Reading an antibody interface with a DUF3081 protein, one side chain at a time

An arginine sits in a loop of the target, a DUF3081 domain-containing protein from Alteromonadales, between strands that carry aromatic and polar side chains. An antibody Fv is modelled against this patch, and each variant below changes a single residue of the current lead, the best design up to that point. All structures and binding effects here are computed, and it would take experiments to confirm them.

The target sequence is: MRIELQELKEEMIARGVNESIYAIDTLPSYEGFCIYDARSEIEVFYFERGNRFELQRFKDVQEAITCFKQLVFNEK

The starting Fv, which is the first lead, is: VH: QVQLVQSGAEVKKPGASVKVSCKAFGYTFTSHSMHWVRQAPGQGLEWVGWILIKLGFIKYAQKFQGRVTMTRDTSISTAYMELSRLRSDDTAVYYCARDYKDGRYHYFDVWGQGTMVTVSS VL: DIQMTQSPSSVSASVGDRVTIACRASQDIKSDLNWYQQRPGKAPQLLIYAASTLQSGVPSRFSGSGSGTDFTLTINSLQPEDFATYYCQQRILLDATFGGGTKLEIK

This is the structural model for those sequences.
């Protein structure tokens, strides 16, 4: 796991975000917001029982983290 | 208390379109997804599709892909299903149903009253 | 795609009888199976979710069992209001597929 994503995971835990609604560098068991290191780029999407929605790809991990947080916290 | 109220019956000719509404009451509309299910006269229940109300994500049954559009207006707590290029075998009662989650389990805990769509020449 | 097969397609029974309805999935759906009741002219109503959990307000004469691919709805001591059509539904997938229904008629 990239250090920026490990730091994000620690932040989400420290903020008390419900771990059942997101996944970092893995897929959720059933559904959730996902940020994933796909080697050449970082993917951000919503996952629902085998379906990926609104998949976005980023070369910059911080842009991906910003997008992911906007989805999880329902920010503009 | 929790209630889904659908628009009234429709009579359409083949080739037309129909748009059915489903207004939600008594809960936070954006906290749940919505499904659409139809039932032809004397037949079983057939899943049409799903919409995540909060974000507008959709998935349709393959049978309806290209003919169905599901939308919502969160300002009036209303979901919509539009079916185009109607044919006689689209004659059915169309239901909206709220998807409820208890742990990992999903089920349709509240249904609309149904909207009869009749397609006849 | 997951196919849901219900049997029987119809059953005739008397008030007080015990009725068993079967539902089979074409692949493992674990315990992600729901049962709905539909009275004539009405929308379906949830009876059971997660194979065996009764929805609030559902009488205890209804019970569900099974896991994997084989599931059963049992109605003990039928009442007049139980004459309806019953549907199983898998919810392991986003696509909510239903069984073909079992019509329970008064004998």
């Amino acid at each position: 796991m990239r250090i920026e994503l490990q730091e994000l995971k620690e932040e989400m835990i420290a903020r008390g975000v419900n771990e059942s609604i997101y996944a970092i560098d893995t897929l959720p068991s059933y559904e959730g917001f996902c940020i994933y290191d796909a080697r050449s780029e970082i993917e951000v999407f919503y996952f629902e029982r085998g379906n990926r929605f609104e998949l976005q790809r980023f070369k910059d991990v911080q842009e991906a983290i910003t997008c992911f947080k906007q989805l999880v916290f329902n920010e503009k | 208390q929790v209630q889904l109220v659908q628009s009234g019956a429709e009579v359409k000719k083949p080739g037309a379109s129909v748009k059915v509404s489903c207004k939600a009451f008594g809960y936070t509309f954006t906290s749940h997804s919505m499904h659409w299910v139809r039932q032809a006269p004397g037949q079983g229940l057939e899943w049409v599709g799903w919409i995540l109300i909060k974000l507008g994500f959709i998935k349709y049954a393959q049978k309806f892909q290209g003919r169905v559009t599901m939308t919502r207006d969160t300002s009036i707590s209303t979901a919509y299903m539009e079916l185009s290029r109607l044919r006689s075998d689209d004659t059915a009662v169309y239901y909206c149903a709220r998807d409820y989650k208890d742990g990992r389990y999903h089920y349709f805990d509240v249904w609309g009253q149904g909207t009869m769509v009749t397609v006849s020449s | 795609d997951i196919q849901m097969t219900q049997s029987p397609s119809s059953v005739s029974a008397s008030v007080g009888d015990r009725v068993t309805i079967a539902c089979r999935a074409s692949q493992d759906i674990k315990s992600d199976l729901n049962w709905y009741q539909q009275r004539p002219g009405k929308a379906p109503q949830l009876l059971i979710y997660a194979a065996s959990t009764l929805q609030s307000g559902v009488p205890s004469r209804f019970s569900g069992s099974g896991s994997g691919t084989d599931f059963t709805l049992t109605i003990n001591s039928l009442q007049p209001e139980d004459f309806a059509t019953y549907y199983c539904q898998q919810r392991i997938l986003l696509d909510a597929t239903f069984g073909g229904g079992t019509k329970l008629e008064i004998k």

Residues are numbered sequentially along each chain, not by an antibody scheme.

Heavy-chain Arg104, in CDR-H3, lies against the target's Tyr30 and hydrogen-bonds to it. What does R104Y do to affinity? Predicted affinity decreases, so arginine stays. The variant cannot be placed reliably on the target, which leaves its contacts unknown. Perhaps a rigid ring cannot reproduce the reach and hydrogen bonding of arginine.

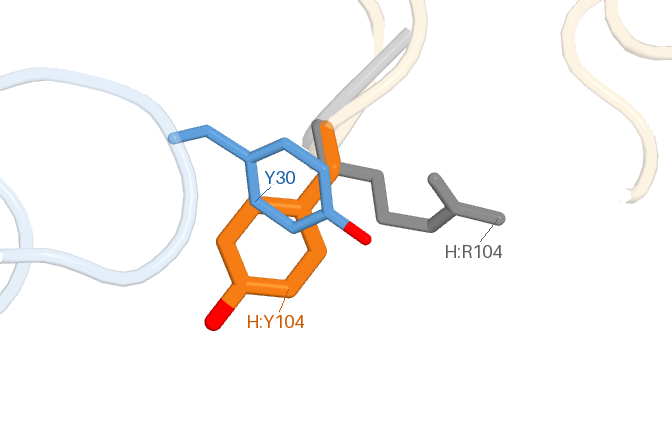
Heavy-chain R104Y laid onto the lead's pose near target Tyr30, with the old side chain gray, the new one orange and the target blue. Only one of the repeated predictions is pictured each time, with dashes for its possible hydrogen bonds; the text follows the consensus of the predictions, so the two can differ.

Heavy-chain Lys101, in the same loop, rests on the target's Glu31 and forms a salt bridge with it. How should K101R rank against the current lead? The two come out about level, and lysine is kept. Arginine makes the same contact and salt bridge, suggesting that either positive side chain can serve this glutamate.

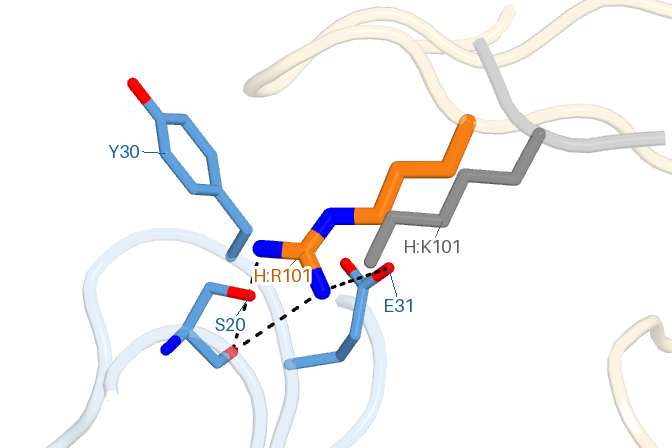
Heavy-chain K101R with target Ser20, Tyr30 and Glu31.

Heavy-chain Leu52, in CDR-H2, packs against the target's Tyr46. Would you expect L52N to loosen the antibody's hold? No, it is predicted to tighten it, and this variant becomes the current lead. Asn52 only grazes Tyr46, but heavy-chain Leu55 now reaches that ring. Heavy-chain His106 also gains a hydrogen bond to target Arg49, and light-chain Leu94 meets target Asn51. The smaller, polar residue may help by letting other side chains settle closer.

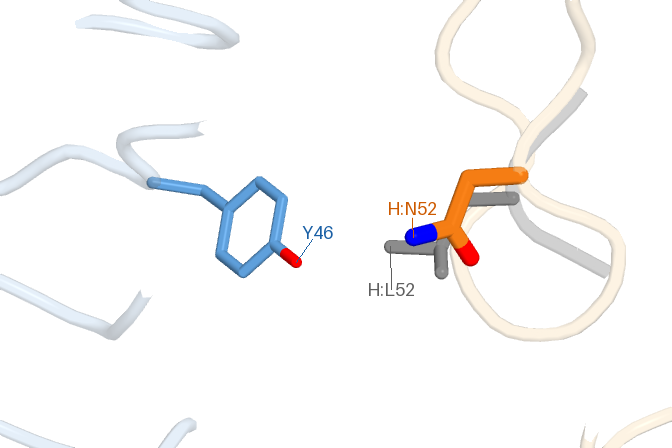
Heavy-chain L52N beside target Tyr46.

Heavy-chain Lys54, also in CDR-H2, just brushes the target's Asn74. Is K54V expected to increase affinity? No, a decrease is expected, and lysine stays. Valine finds no lasting contact, and the hydrogen bond from heavy-chain His106 to target Arg49 disappears. A short, branched residue here may shift how the antibody sits.

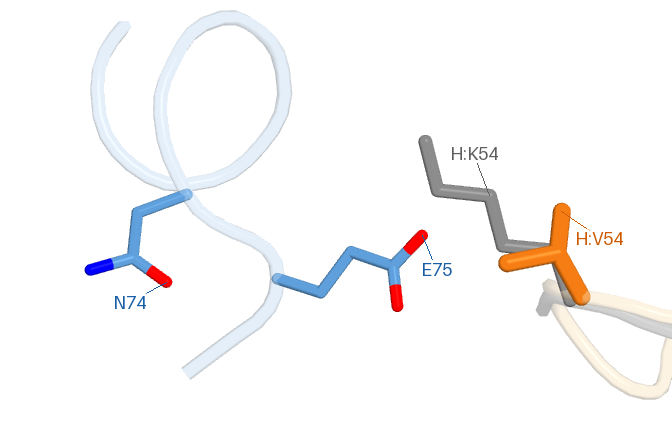
Heavy-chain K54V with target Asn74 and Glu75.

Light-chain Leu93, in CDR-L3, makes only glancing contact with the target's Arg49. How does L93P affect affinity? Computed affinity falls, and the substitution is set aside. Proline touches Arg49 just as lightly, so the contacts do not explain the loss. Its restricted backbone may suit this loop poorly.

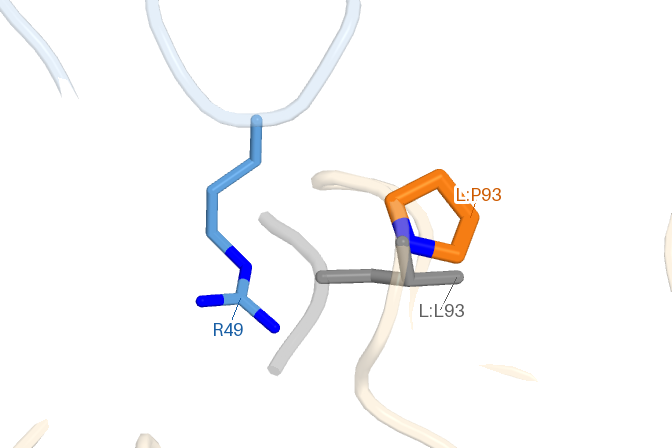
Light-chain L93P beside target Arg49.

Heavy-chain Leu55, in CDR-H2, lies against the target's Phe33 and Tyr46. Where should L55S rank relative to the current lead? It ranks far below in predicted binding and is dropped. No dependable bound structure emerges. Leucine offers a nonpolar surface to both aromatic rings, and small, polar serine probably cannot cover them.

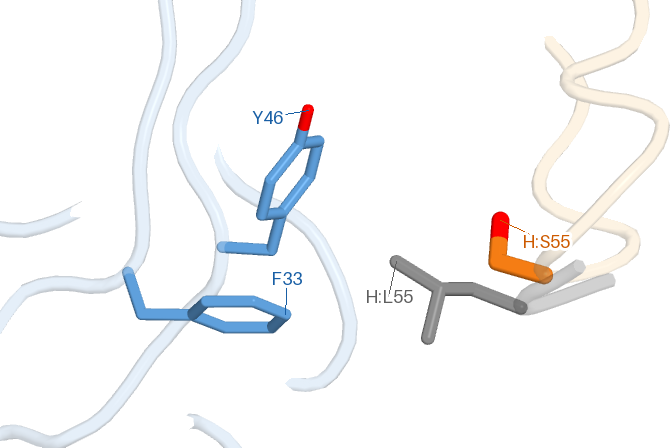
Heavy-chain L55S with target Phe33 and Tyr46.

Light-chain Leu94, in CDR-L3, nestles among the target's Glu48, Asn51 and Phe53. Would L94N loosen the hold? Yes, the modelled hold loosens greatly, so leucine remains. The variant's position on the target is uncertain. Asparagine branches much as leucine does, but its polar amide is probably a poor partner for the ring of Phe53.

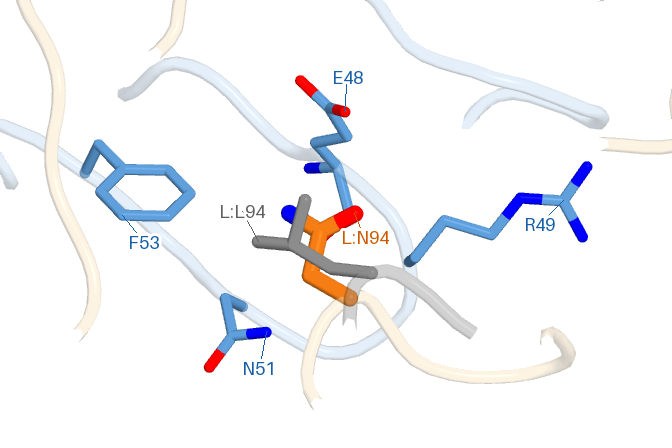
Light-chain L94N with target Glu48, Arg49, Asn51 and Phe53.

L94R puts a positive charge in place of the same light-chain leucine, next to target Glu48, Asn51 and Phe53. Is it expected to raise affinity? No, a large decrease is expected, and the lead is unchanged. Pairing with Glu48 is conceivable, but there is no trustworthy pose to support it. Lost nonpolar packing and the nearby charge of target Arg49 could both count against arginine.

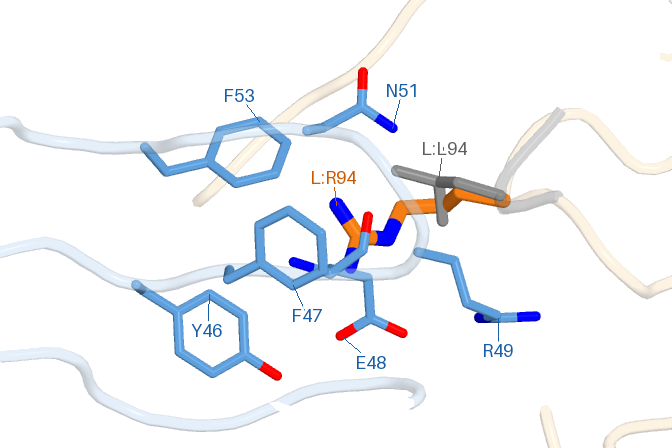
Light-chain L94R laid onto the lead's pose, with target residues including Glu48, Arg49, Asn51 and Phe53.

Light-chain Arg91, in CDR-L3, makes a backbone hydrogen bond with the target's Arg49, and their positive charges lie close together. What is the effect of R91T on affinity? Predicted affinity increases, and the substitution joins heavy-chain L52N in the current lead. Threonine keeps the backbone bond without the charge, which probably relieves repulsion. Light-chain Leu94 now also packs against Arg49, and their backbones form a hydrogen bond.

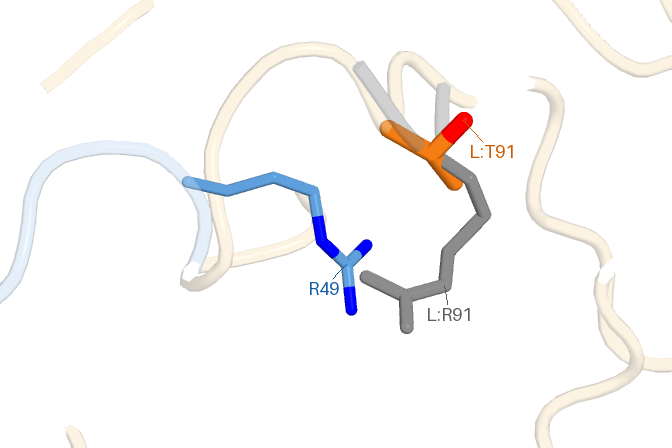
Light-chain R91T beside target Arg49.

Heavy-chain Phe57, in CDR-H2, contacts the target's Tyr46, Phe53 and Glu54. How should F57L rank against the current lead? It ranks higher in predicted binding and is carried forward. Leucine keeps both aromatic partners and trades target Glu54 for target Leu55. The smaller side chain may fit this strand surface better, and its partners are now all largely hydrophobic.

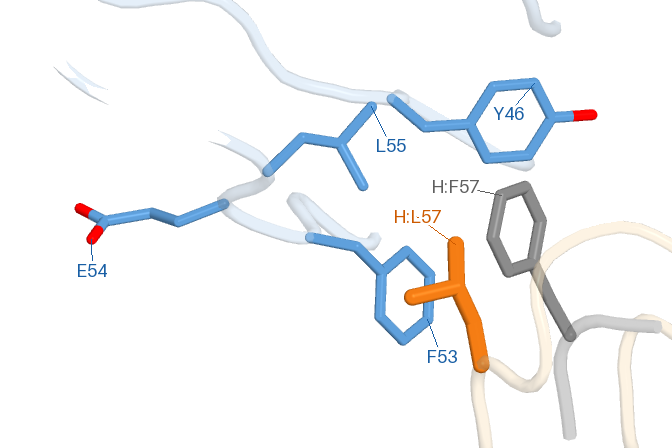
Heavy-chain F57L with target Tyr46, Phe53, Glu54 and Leu55.

In this updated lead, light-chain Leu93 still only skims the target's Arg49. Would you expect L93P to loosen the hold here? Yes, it is predicted to loosen, and leucine is retained. Proline keeps the faint contact, but light-chain Thr91 loses its backbone bond to Arg49, and heavy-chain Trp50 comes away from target Glu48. That pattern is consistent with proline distorting the loop and disturbing its neighbours.

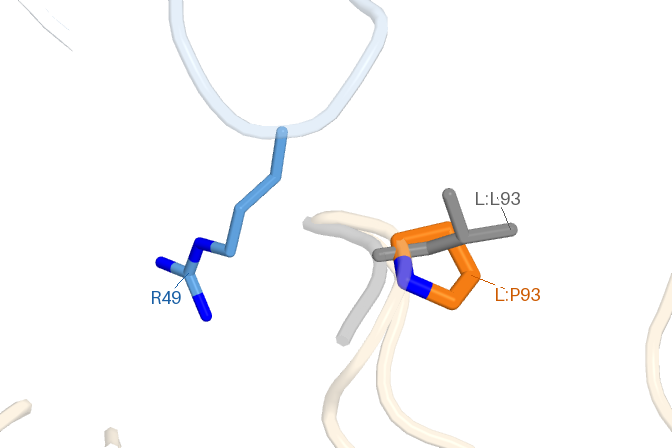
Light-chain L93P in the updated lead, beside target Arg49.

Light-chain Ser31, in CDR-L1, has no persistent contact with the target. Should S31K increase affinity? No, little change is expected, and serine stays. Lysine finds no steady partner either, so the added charge is probably too far away to matter.

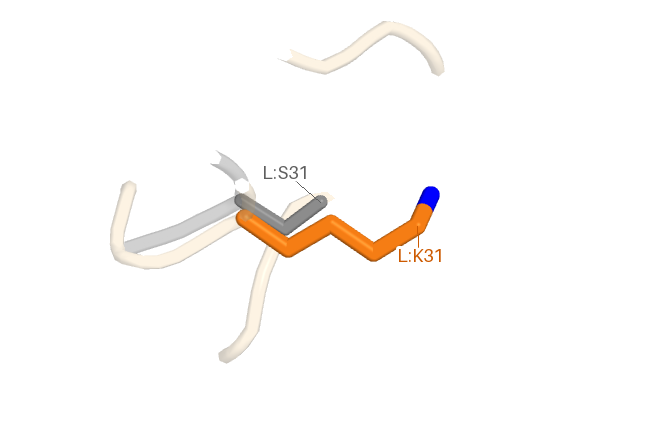
Light-chain S31K, with no target residue near enough to draw.

Light-chain Asp95, in CDR-L3, lightly touches the target's Asn51. What does D95A do to affinity? There is no discernible predicted effect, and the lead keeps aspartate. Alanine gives up the contact, which suggests that it contributes little.

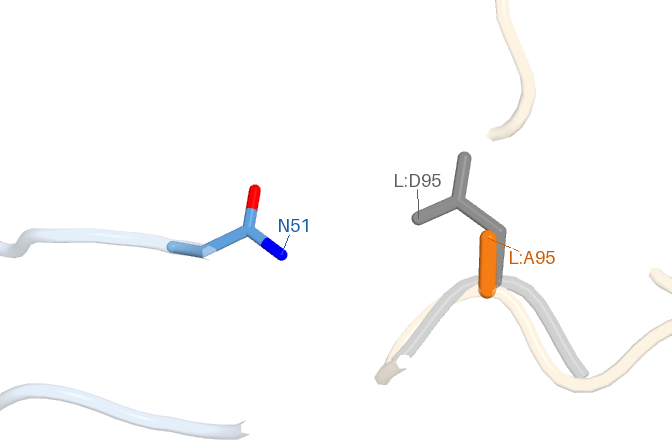
Light-chain D95A near target Asn51.

Light-chain Leu94 now contacts the target's Glu48, Arg49, Asn51 and Phe53, and shares a backbone hydrogen bond with Arg49. Where should L94W rank? Its predicted binding is far below that of the current lead, so it is discarded. Tryptophan touches and hydrogen-bonds to Asn51 but loses the other contacts, including the backbone bond. Heavy-chain Lys59 picks up contact with target Phe53, apparently without making up the loss. The indole is probably too bulky for the space leucine fills.

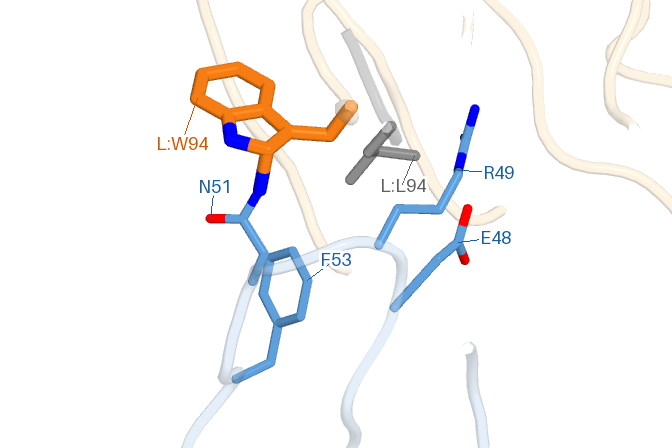
Light-chain L94W with target Glu48, Arg49, Asn51 and Phe53.

Heavy-chain Arg104 still offers the target's Tyr30 both packing and a hydrogen bond. Would R104L loosen the hold? Yes, the computed hold weakens, and arginine remains. Leucine keeps the packing but cannot make that bond, while light-chain Asp32 gains both kinds of contact with Tyr30. Since tyrosine also falls short here, the position seems to favor arginine's long, charged, hydrogen-bonding side chain over bulk alone.

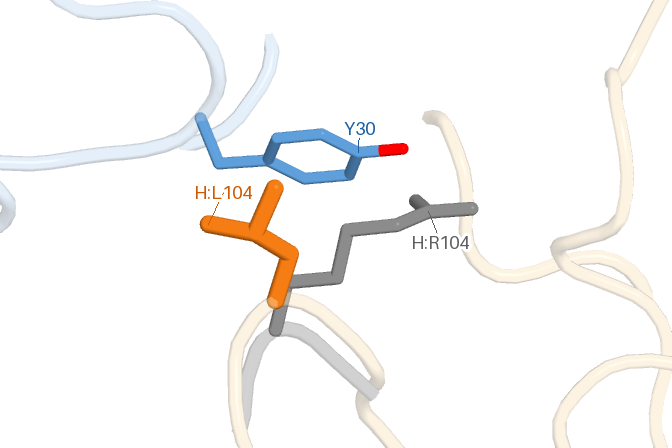
Heavy-chain R104L beside target Tyr30.

Light-chain Thr91 engages the target's Arg49 through a backbone hydrogen bond. Is T91S expected to increase affinity? No, it is expected to stay about the same, so threonine is kept. Serine preserves the bond, and light-chain Asp95 gains a hydrogen bond to target Asn51 with no evident benefit. Either small, neutral residue seems to avoid the repulsion that arginine brings.

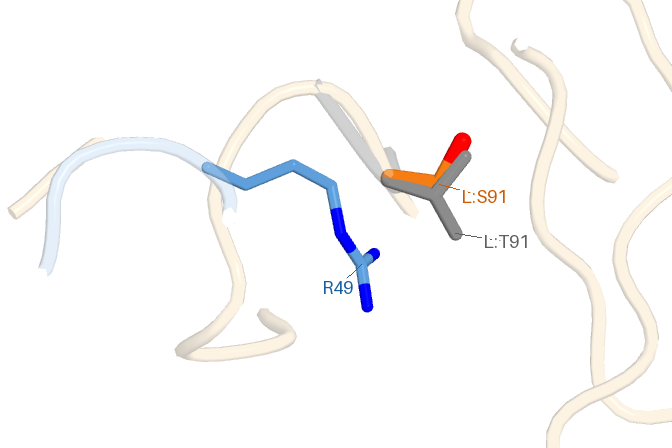
Light-chain T91S beside target Arg49.

Light-chain Leu94 sits against target Glu48, Arg49, Asn51 and Phe53, its backbone bonded to that of Arg49. How does L94Q affect affinity? Predicted affinity drops sharply, and leucine stays. Glutamine hydrogen-bonds to Glu48 and Asn51 and still packs against Glu48, Arg49 and Phe53, but the backbone bond is gone. Burying an amide means stripping away its water, and the new bonds may not repay that cost. Together with asparagine, arginine and tryptophan, it points to a need for both moderate size and nonpolar character.

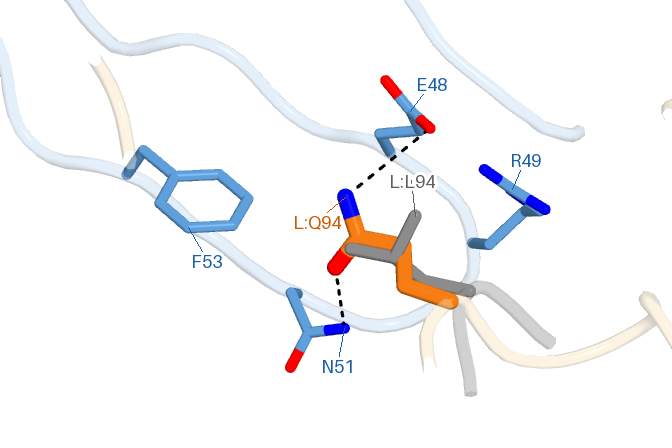
Light-chain L94Q with target Glu48, Arg49, Asn51 and Phe53.

The best design overall combines heavy-chain L52N and F57L with light-chain R91T. It ranks far above the start in predicted binding, and its interface is modelled with confidence.

Its sequence is: VH: QVQLVQSGAEVKKPGASVKVSCKAFGYTFTSHSMHWVRQAPGQGLEWVGWINIKLGLIKYAQKFQGRVTMTRDTSISTAYMELSRLRSDDTAVYYCARDYKDGRYHYFDVWGQGTMVTVSS VL: DIQMTQSPSSVSASVGDRVTIACRASQDIKSDLNWYQQRPGKAPQLLIYAASTLQSGVPSRFSGSGSGTDFTLTINSLQPEDFATYYCQQTILLDATFGGGTKLEIK

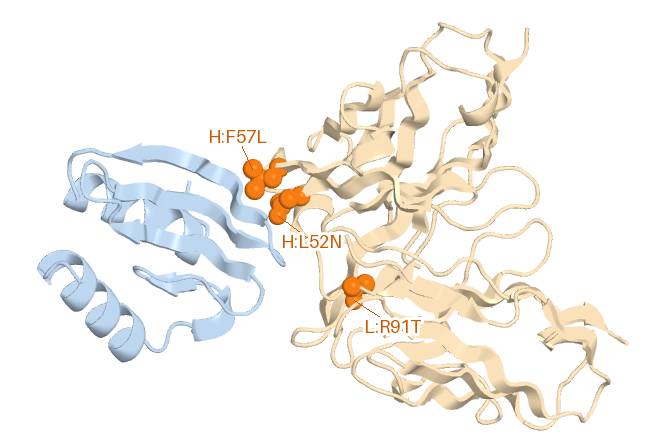
The whole final complex, with the target pale blue, the antibody pale orange and the side chains that differ from the start as orange spheres.

Against this target, the predictions favor well-fitted nonpolar side chains over the strands. Heavy-chain Leu55 covers target Phe33 and Tyr46, heavy-chain Leu57 meets target Tyr46, Phe53 and Leu55, and heavy-chain Trp50 and light-chain Leu94 both lie against target Glu48 and Phe53. Larger or greasier is not always better: leucine is preferred to phenylalanine at heavy-chain 57, and asparagine to leucine at heavy-chain 52.

Around that core, they favor complementary charges and hydrogen bonds. Target Arg49 is best met by a small, neutral residue at light-chain 91, and in the final model it also has a backbone bond with light-chain Leu94, a salt bridge with heavy-chain Asp99 and a hydrogen bond with heavy-chain His106. Target Glu31 accepts lysine or arginine at heavy-chain 101, target Tyr30 prefers arginine at heavy-chain 104, and target Asn51 hydrogen-bonds to heavy-chain Lys59. Heavy-chain Trp50, Lys59, Asp99 and His106 are never varied, so their roles rest on modelled contacts alone.

The predictions argue most strongly against polar, charged or oversized residues at light-chain 94 and against serine at heavy-chain 55. They also disfavor arginine at light-chain 91, proline at light-chain 93 and valine at heavy-chain 54, although the latter two positions hardly reach the target at all.